Designing a nanobody against ZapA

A tyrosine on one helix of the target, with a glutamate a turn away, marked the site of this nanobody interface. The target was the cell division protein ZapA from Tateyamaria.

Target sequence: MTVTVGTVAQNPLLEGHVQRLLQELDALPQQEKTSAALAITAGLLEYAAYEMAQSDEARQVARLILLAADMERTAEDLRGEATRADQH

Starting nanobody: QVQLVESGGGLVQAGGSLRLSCAASGSVSGINMMGWYRQAPGKERELVAAIIVNNGSGYYADSVKGRFTISRDNAKNTVYLQMNSLKPEDTAVYYCAATELRPFKKYWGQGTQVTVSS

Predicted complex (target, then binder):
């Protein structure tokens, strides 16, 4: 059964892992929280694209790969801004 | 650990062609996806093309559809980007990337310069 959009709570074990992930993100330095969350999201999008590509109905694969690329780019940009600020 | 080495970049006239190669070495059996990205000076890095390793399916950014083809030689763990009908706006550093999914890891090459003169 595929459970999507706002339904992680229907899998208590998976919900628990998501909550733990959020706790670990909250523990990061403030300037790293957004870039880390976006990098994780990009990885999950690549996972989803790969799994979709294994099926006969792979119409959204390119869309998911492009979304992942956008999020990875944004995460990298935010990390670059933080590095530049530290260096002056 | 995966190492990626790009090659095939260079200077080419508009309308010309180049073929980029990305050789993967090391612990390559876990790679699920490979792709090409590019970054022009002062611009954001963008996806150009991606390939699904186990079935060879290729996916492309709209700006390169019909002109670029991604392919893979499974025996050599090498991915290619055939770039035809090159335009000055294709000028960029081109990066190869590889993704393992279990656990998630992404590897990047050092990049190869492509310059398209008008």
């Amino acid at each position: 059964m595929t459970v999507t959009v706002g339904t992680v709570a229907q899998n208590p074990l998976l919900e628990g892992h998501v909550q733990r992930l959020l706790q670990e993100l909250d523990a990061l330095p403030q300037q790293e929280k957004t870039s880390a969350a976006l990098a994780i999201t990009a990885g999950l999008l690549e996972y989803a694209a790969y799994e979709m590509a294994q099926s006969d109905e792979a119409r959204q694969v390119a869309r998911l790969i492009l979304l992942a690329a956008d999020m990875e780019r944004t995460a990298e940009d935010l990390r670059g801004e933080a590095t530049r600020a530290d260096q002056h | 650990q995966v190492q990626l080495v790009e090659s095939g970049g260079g200077l080419v006239q508009a309308g010309g062609s180049l073929r980029l190669s990305c050789a993967a070495s090391g612990s390559v059996s876990g790679i699920n996806m490979m792709g090409w990205y590019r970054q022009a000076p002062g611009k954001e890095r963008e996806l150009v093309a991606a390939i699904i390793v186990n079935n060879g399916s290729g996916y492309y950014a709209d700006s390169v559809k019909g002109r670029f083809t991604i392919s893979r030689d499974n025996a050599k763990n090498t991915v290619y980007l055939q770039m035809n009908s090159l335009k000055p706006e294709d000028t960029a550093v081109y990066y190869c990337a590889a993704t393992e999914l279990r656990p998630f890891k992404k590897y990047w090459g050092q990049g190869t310069q492509v310059t398209v003169s008008s």

All structures and outcomes here were computed, so every verdict on binding is a prediction. Numbering runs sequentially along each chain and follows no antibody scheme.

In the starting model, all three binder CDRs reached the target's Y50, while CDR1 and CDR3 met its E46. Framework residues lay against target I65, L66, A69 and R73. Each variant was made from, and compared with, the best design so far, called the reference. Substitutions always name binder residues.

1. For the N54->R, L101->F variant, predicted binding was essentially unchanged. In CDR2, arginine gave up asparagine's hydrogen bonds to target Y50 and Q54 and leaned on Y50 instead. In CDR3, phenylalanine covered target E46, Y47 and Y50, as leucine had. Neither substitution was kept.

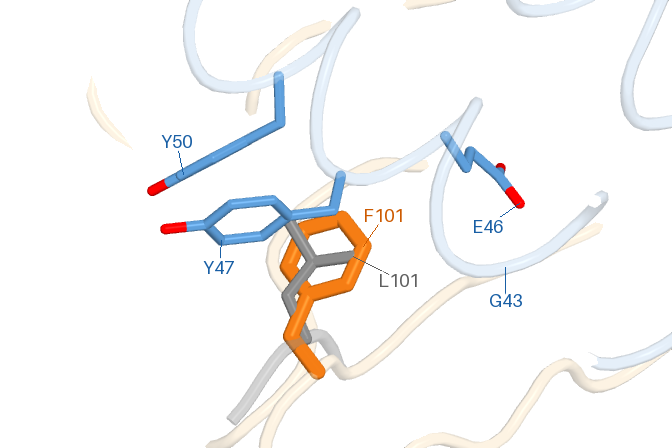
L101->F beside target E46, Y47 and Y50, with the old side chain gray, the new one orange and target residues blue. Dashes in these pictures mark polar contacts in a single prediction; a bond that most other predictions lack is treated as absent in the text.

2. T99->I made no real difference to predicted complex formation and was dropped. Lacking a hydroxyl, isoleucine lost this CDR3 position's hydrogen bond to target E46 but still touched it. Binder R102 gained a hydrogen bond to target Y47, perhaps compensating.

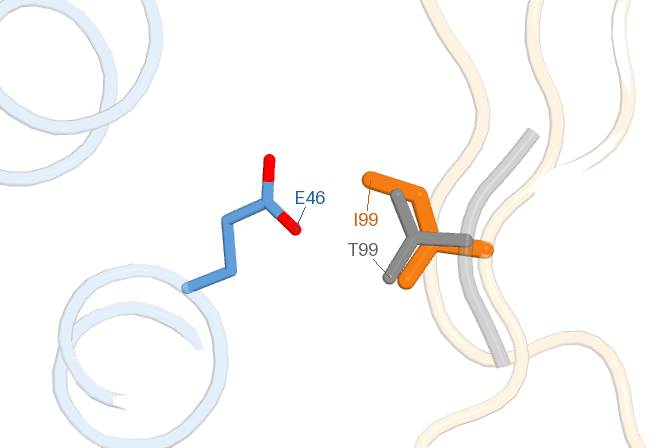
T99->I beside target E46.

3. With I52->L and N54->H, predicted binding went down, and both were discarded. These CDR2 positions had supplied nonpolar contact with target Y50 and A53 and hydrogen bonds to Y50 and Q54. The variant could not be placed reliably, so neither substitution could be singled out.

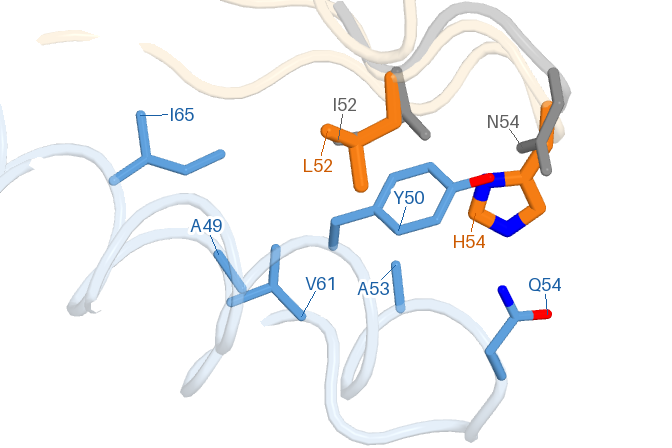
I52->L and N54->H near target Y50, A53 and Q54.

4. The R102->N variant was predicted to bind better and became the reference. This CDR3 arginine had only grazed target Y47 and E51, and asparagine made no lasting contact. Elsewhere, binder R45 gained a salt bridge to target E76 and binder N54 settled against Y50, while binder M33 left E46. The benefit may therefore have been indirect.

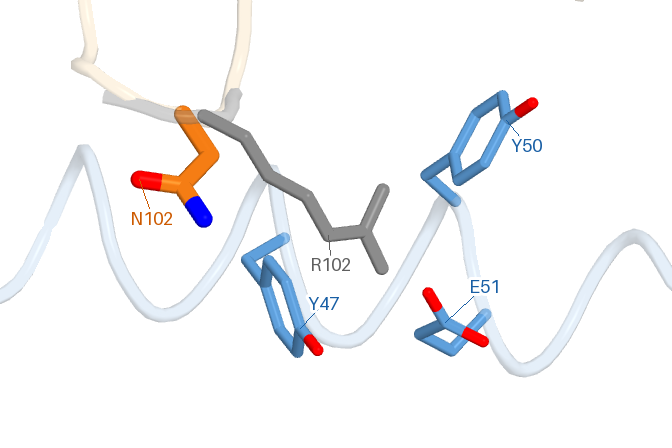
R102->N near target Y47, Y50 and E51.

5. Y59->F with K106->N brought a large predicted loss, and the reference stood. The CDR2 tyrosine had covered target A58, V61, A62 and I65, and the CDR3 lysine had formed salt bridges with target E46 and E72. No dependable pose emerged. Removing a positive charge between two carboxylates was a plausible cause, although the tyrosine's hydroxyl went too.

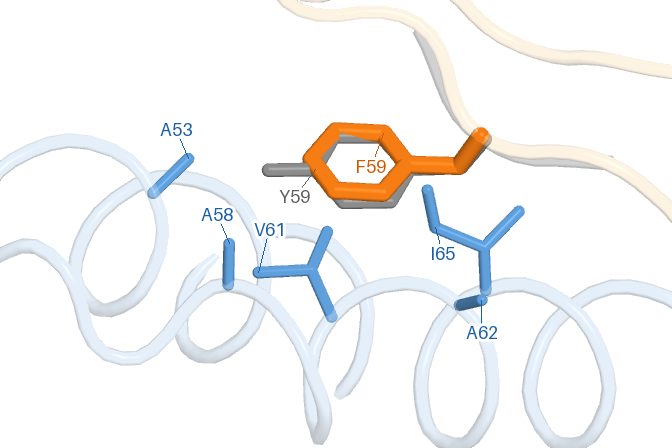
Y59->F beside target A58, V61, A62 and I65.

6. On I52->Y, predicted binding fell steeply, and the substitution was rejected. Tyrosine retained contact with target Y50 and A53 and also reached V61. However, binder M33 and N54 no longer rested against target Y50, and binder A50 lost target I65. The bulky ring probably displaced its neighbours.

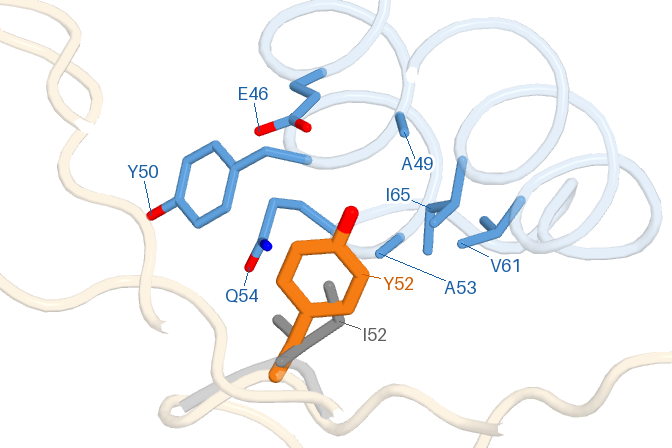
I52->Y among target Y50, A53, V61 and I65.

7. For I52->V with L101->N, the modelled interface bound about as well as the reference, which stayed. Valine, β-branched like isoleucine, preserved the contacts with target Y50 and A53. Asparagine gave up E46 and Y50 and merely brushed Y47. New contacts from binder P103 to target G43 and binder F104 to target I40 may have offset that loss.

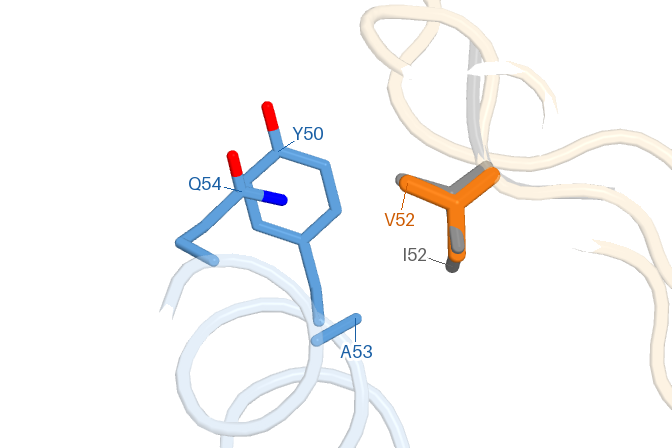
I52->V beside target Y50, A53 and Q54.

8. N54->Q carried a predicted loss and was set aside. Longer by one methylene, glutamine kept the hydrogen bond to target Y50 but missed target Q54. Binder N55 also lost its hydrogen bond to the target A53 backbone, and binder M33 traded target I65 for E46. Asparagine's reach seemed to suit this network, although arginine had been tolerated alongside L101->F.

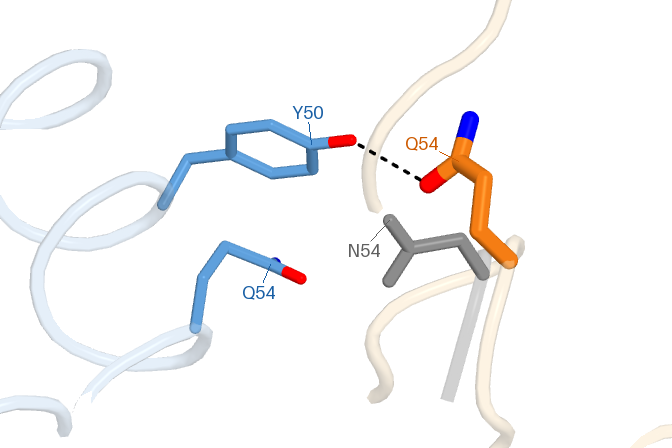
N54->Q beside target Y50 and Q54.

9. With Y59->G and F104->S, predicted binding stayed put, and neither was adopted. Removing both rings left only faint contact with target A62, I65 and G43, and binder T99 lost its hydrogen bond to E46. Framework E44 and L47 gained contacts with target D77 and A69, while binder M33 and N54 slipped off Y50. The contacts did not readily explain such tolerance.

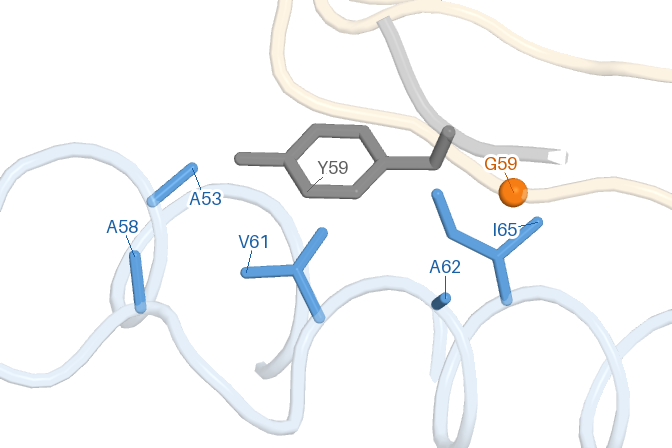
Y59->G near target A58, V61, A62 and I65.

10. The F104->L variant was predicted to bind much like the reference and was not kept. Leucine still lay against target G43, where the absence of a side chain leaves room, but lost E46, which binder M33 picked up. An aromatic ring appeared optional at this CDR3 position.

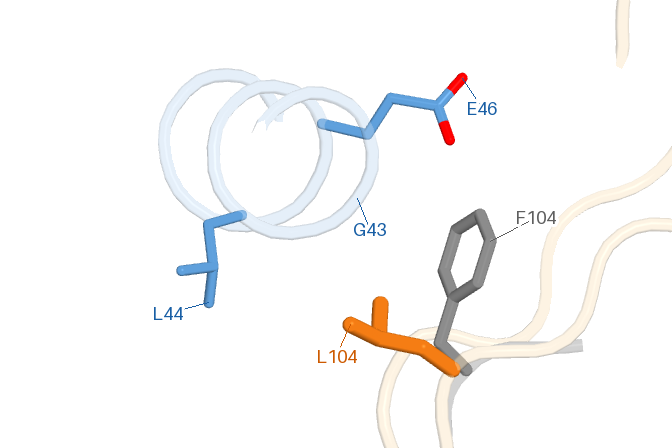
F104->L near target G43, L44 and E46.

11. L101->T meant a loss in predicted binding, so leucine stayed. The shorter threonine touched only target Y47, where leucine had spanned E46, Y47 and Y50. Lost coverage may have contributed, but it could not be the whole explanation, since asparagine had covered even less without penalty when paired with I52->V.

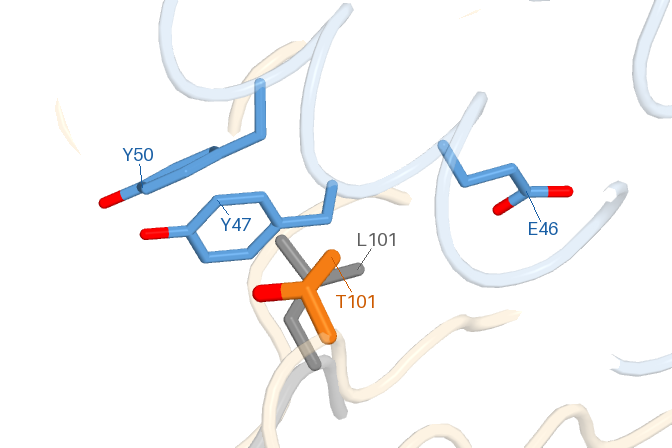
L101->T beside target E46, Y47 and Y50.

12. After F104->S and K106->P, predicted binding dropped sharply, and both were abandoned. The complex could not be modelled with confidence. Serine had been tolerated in variant 9, so suspicion fell on proline, which cannot form lysine's salt bridges to target E46 and E72 and also constrains the backbone.

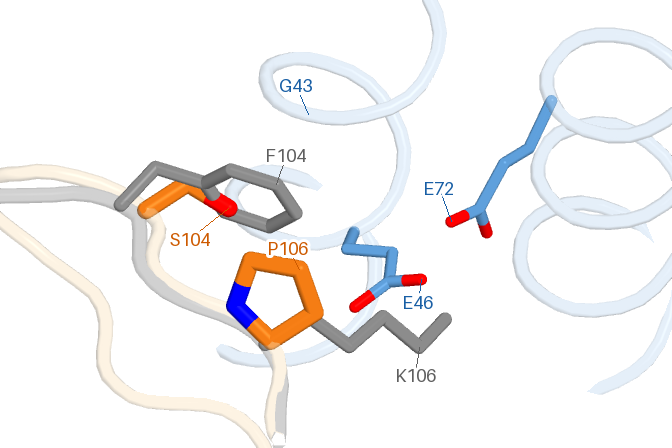
F104->S and K106->P near target G43, E46 and E72, with the variant laid onto the reference's pose.

13. For N55->D with T99->L, the predicted interface was far weaker, and the reference remained. The original residues had hydrogen-bonded to the target's A53 backbone and to E46, and no trustworthy pose showed what replaced these bonds. Aspartate lacks asparagine's side-chain donor, while leucine branches differently from threonine and the tolerated isoleucine. Either could have mattered.

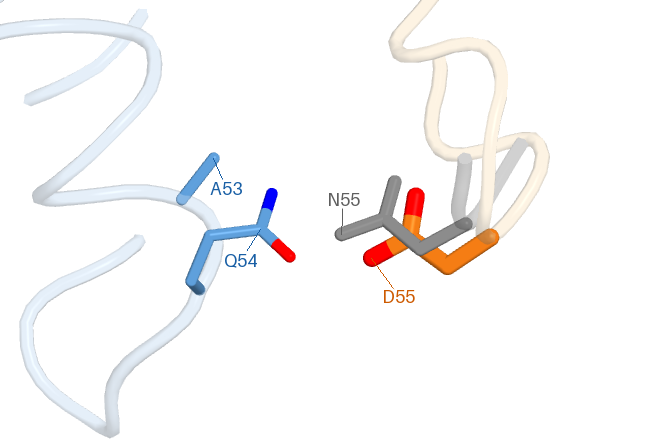
N55->D near target A53 and Q54.

14. N32->M with Y59->F produced a predicted loss and went no further. In CDR1, methionine touched target Y50 as asparagine had. Phenylalanine kept target A58 and V61 but exchanged A62 and I65 for A53, while binder M33 and T99 gained nonpolar contact with E46. Both variants containing F59 had fared poorly, yet neither isolated it, and glycine had been tolerated there.

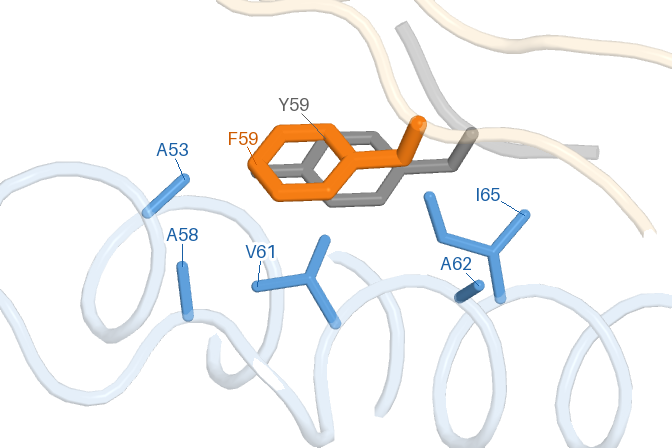
Y59->F beside target A53, A58, V61, A62 and I65.

15. With M33->I and P103->L, predicted binding went up, giving a new reference. In CDR1, isoleucine lay against target E46 and Y50, whereas methionine had touched Y50 and I65. Position 103 made no stable contact either way, but binder F104 gained target I40 and T99 nestled against E46. A better fit at 33 or a CDR3 freed of proline could each have helped.

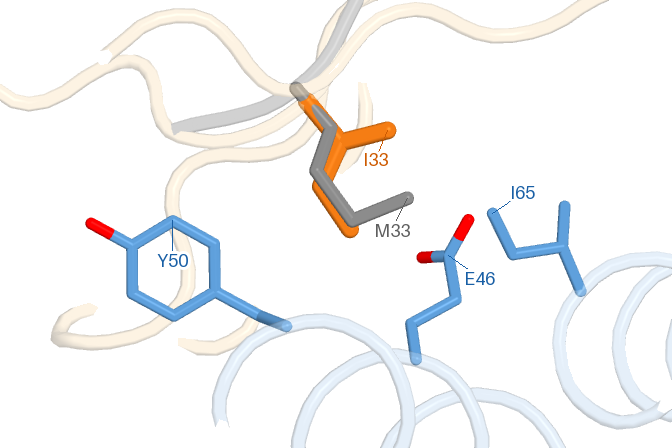
M33->I among target E46, Y50 and I65.

16. The T99->I, E100->V variant was predicted to bind no differently and was passed over. Isoleucine again stayed against target E46 without the hydrogen bond, suggesting that this bond was dispensable. CDR3 position 100 had no persistent target contact as either residue.

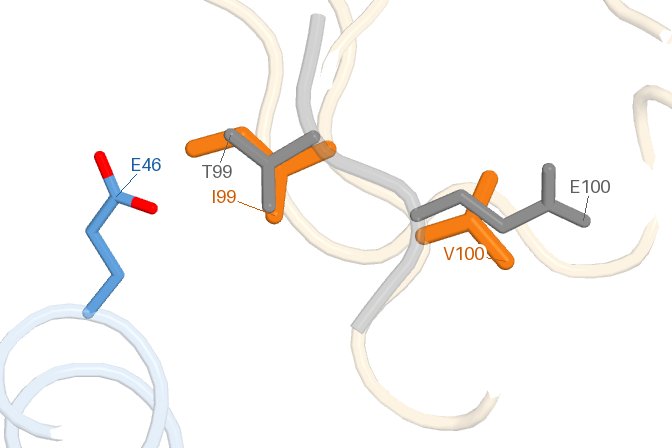
T99->I and E100->V, with target E46.

17. V28->T had no appreciable effect on predicted complex formation and was not retained. The two side chains are similar in shape, and neither engaged the target from this part of CDR1.

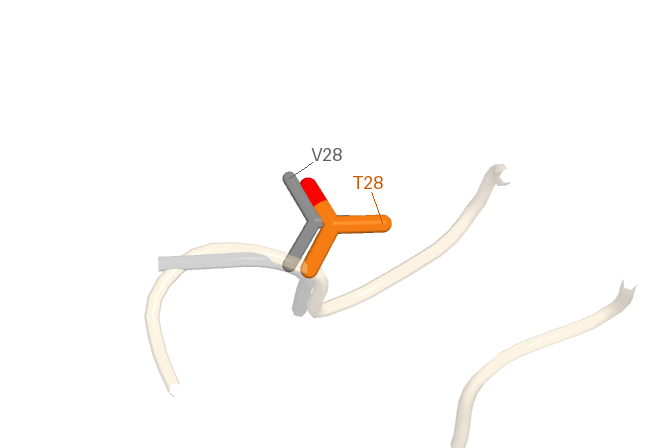
V28->T, with no target residue close enough to draw.

18. On E100->V with N102->S, predicted binding rose, and both were kept. Neither CDR3 position held a steady target contact before or after, so contacts did not explain the gain. Valine had made no difference alongside T99->I, which hinted at serine or the combination without isolating either.

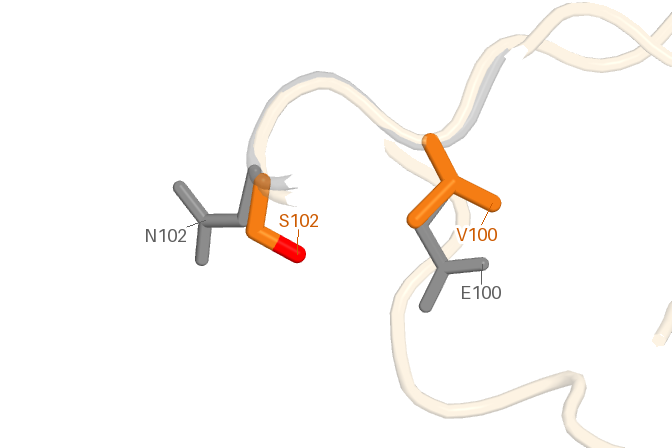
E100->V and N102->S, with no target residue close enough to draw.

Variant 18 was the best design overall, differing from the start by M33->I, E100->V, R102->S and P103->L. It was predicted to bind far better than the start, with moderate confidence in the modelled interface.

Final nanobody: QVQLVESGGGLVQAGGSLRLSCAASGSVSGINIMGWYRQAPGKERELVAAIIVNNGSGYYADSVKGRFTISRDNAKNTVYLQMNSLKPEDTAVYYCAATVLSLFKKYWGQGTQVTVSS

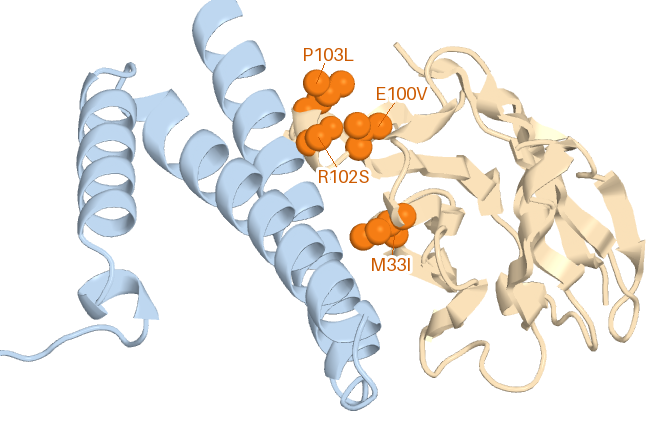
The final complex, with the target pale blue, the binder pale orange and side chains differing from the start as orange spheres.

The predictions favored surrounding target Y50 with nonpolar side chains at binder positions 33, 52 and 101: isoleucine at 33, a compact β-branched residue at 52, and leucine or phenylalanine at 101. They favored keeping asparagines at binder 54 and 55 for hydrogen bonds to target Y50, Q54 and the A53 backbone, and lysine at 106 between target E46 and E72, although 55 and 106 were never changed alone. Framework E44, R45 and L47, never varied, supplied salt bridges to target R73 and E76 and nonpolar contact with I65 and L66.

Binder positions 99 and 104 tolerated some change, and small polar residues were favored over arginine at 102. The predictions argued against tyrosine at 52, glutamine at 54 and threonine at 101 and, less directly, against phenylalanine at 59 or losing the lysine at 106.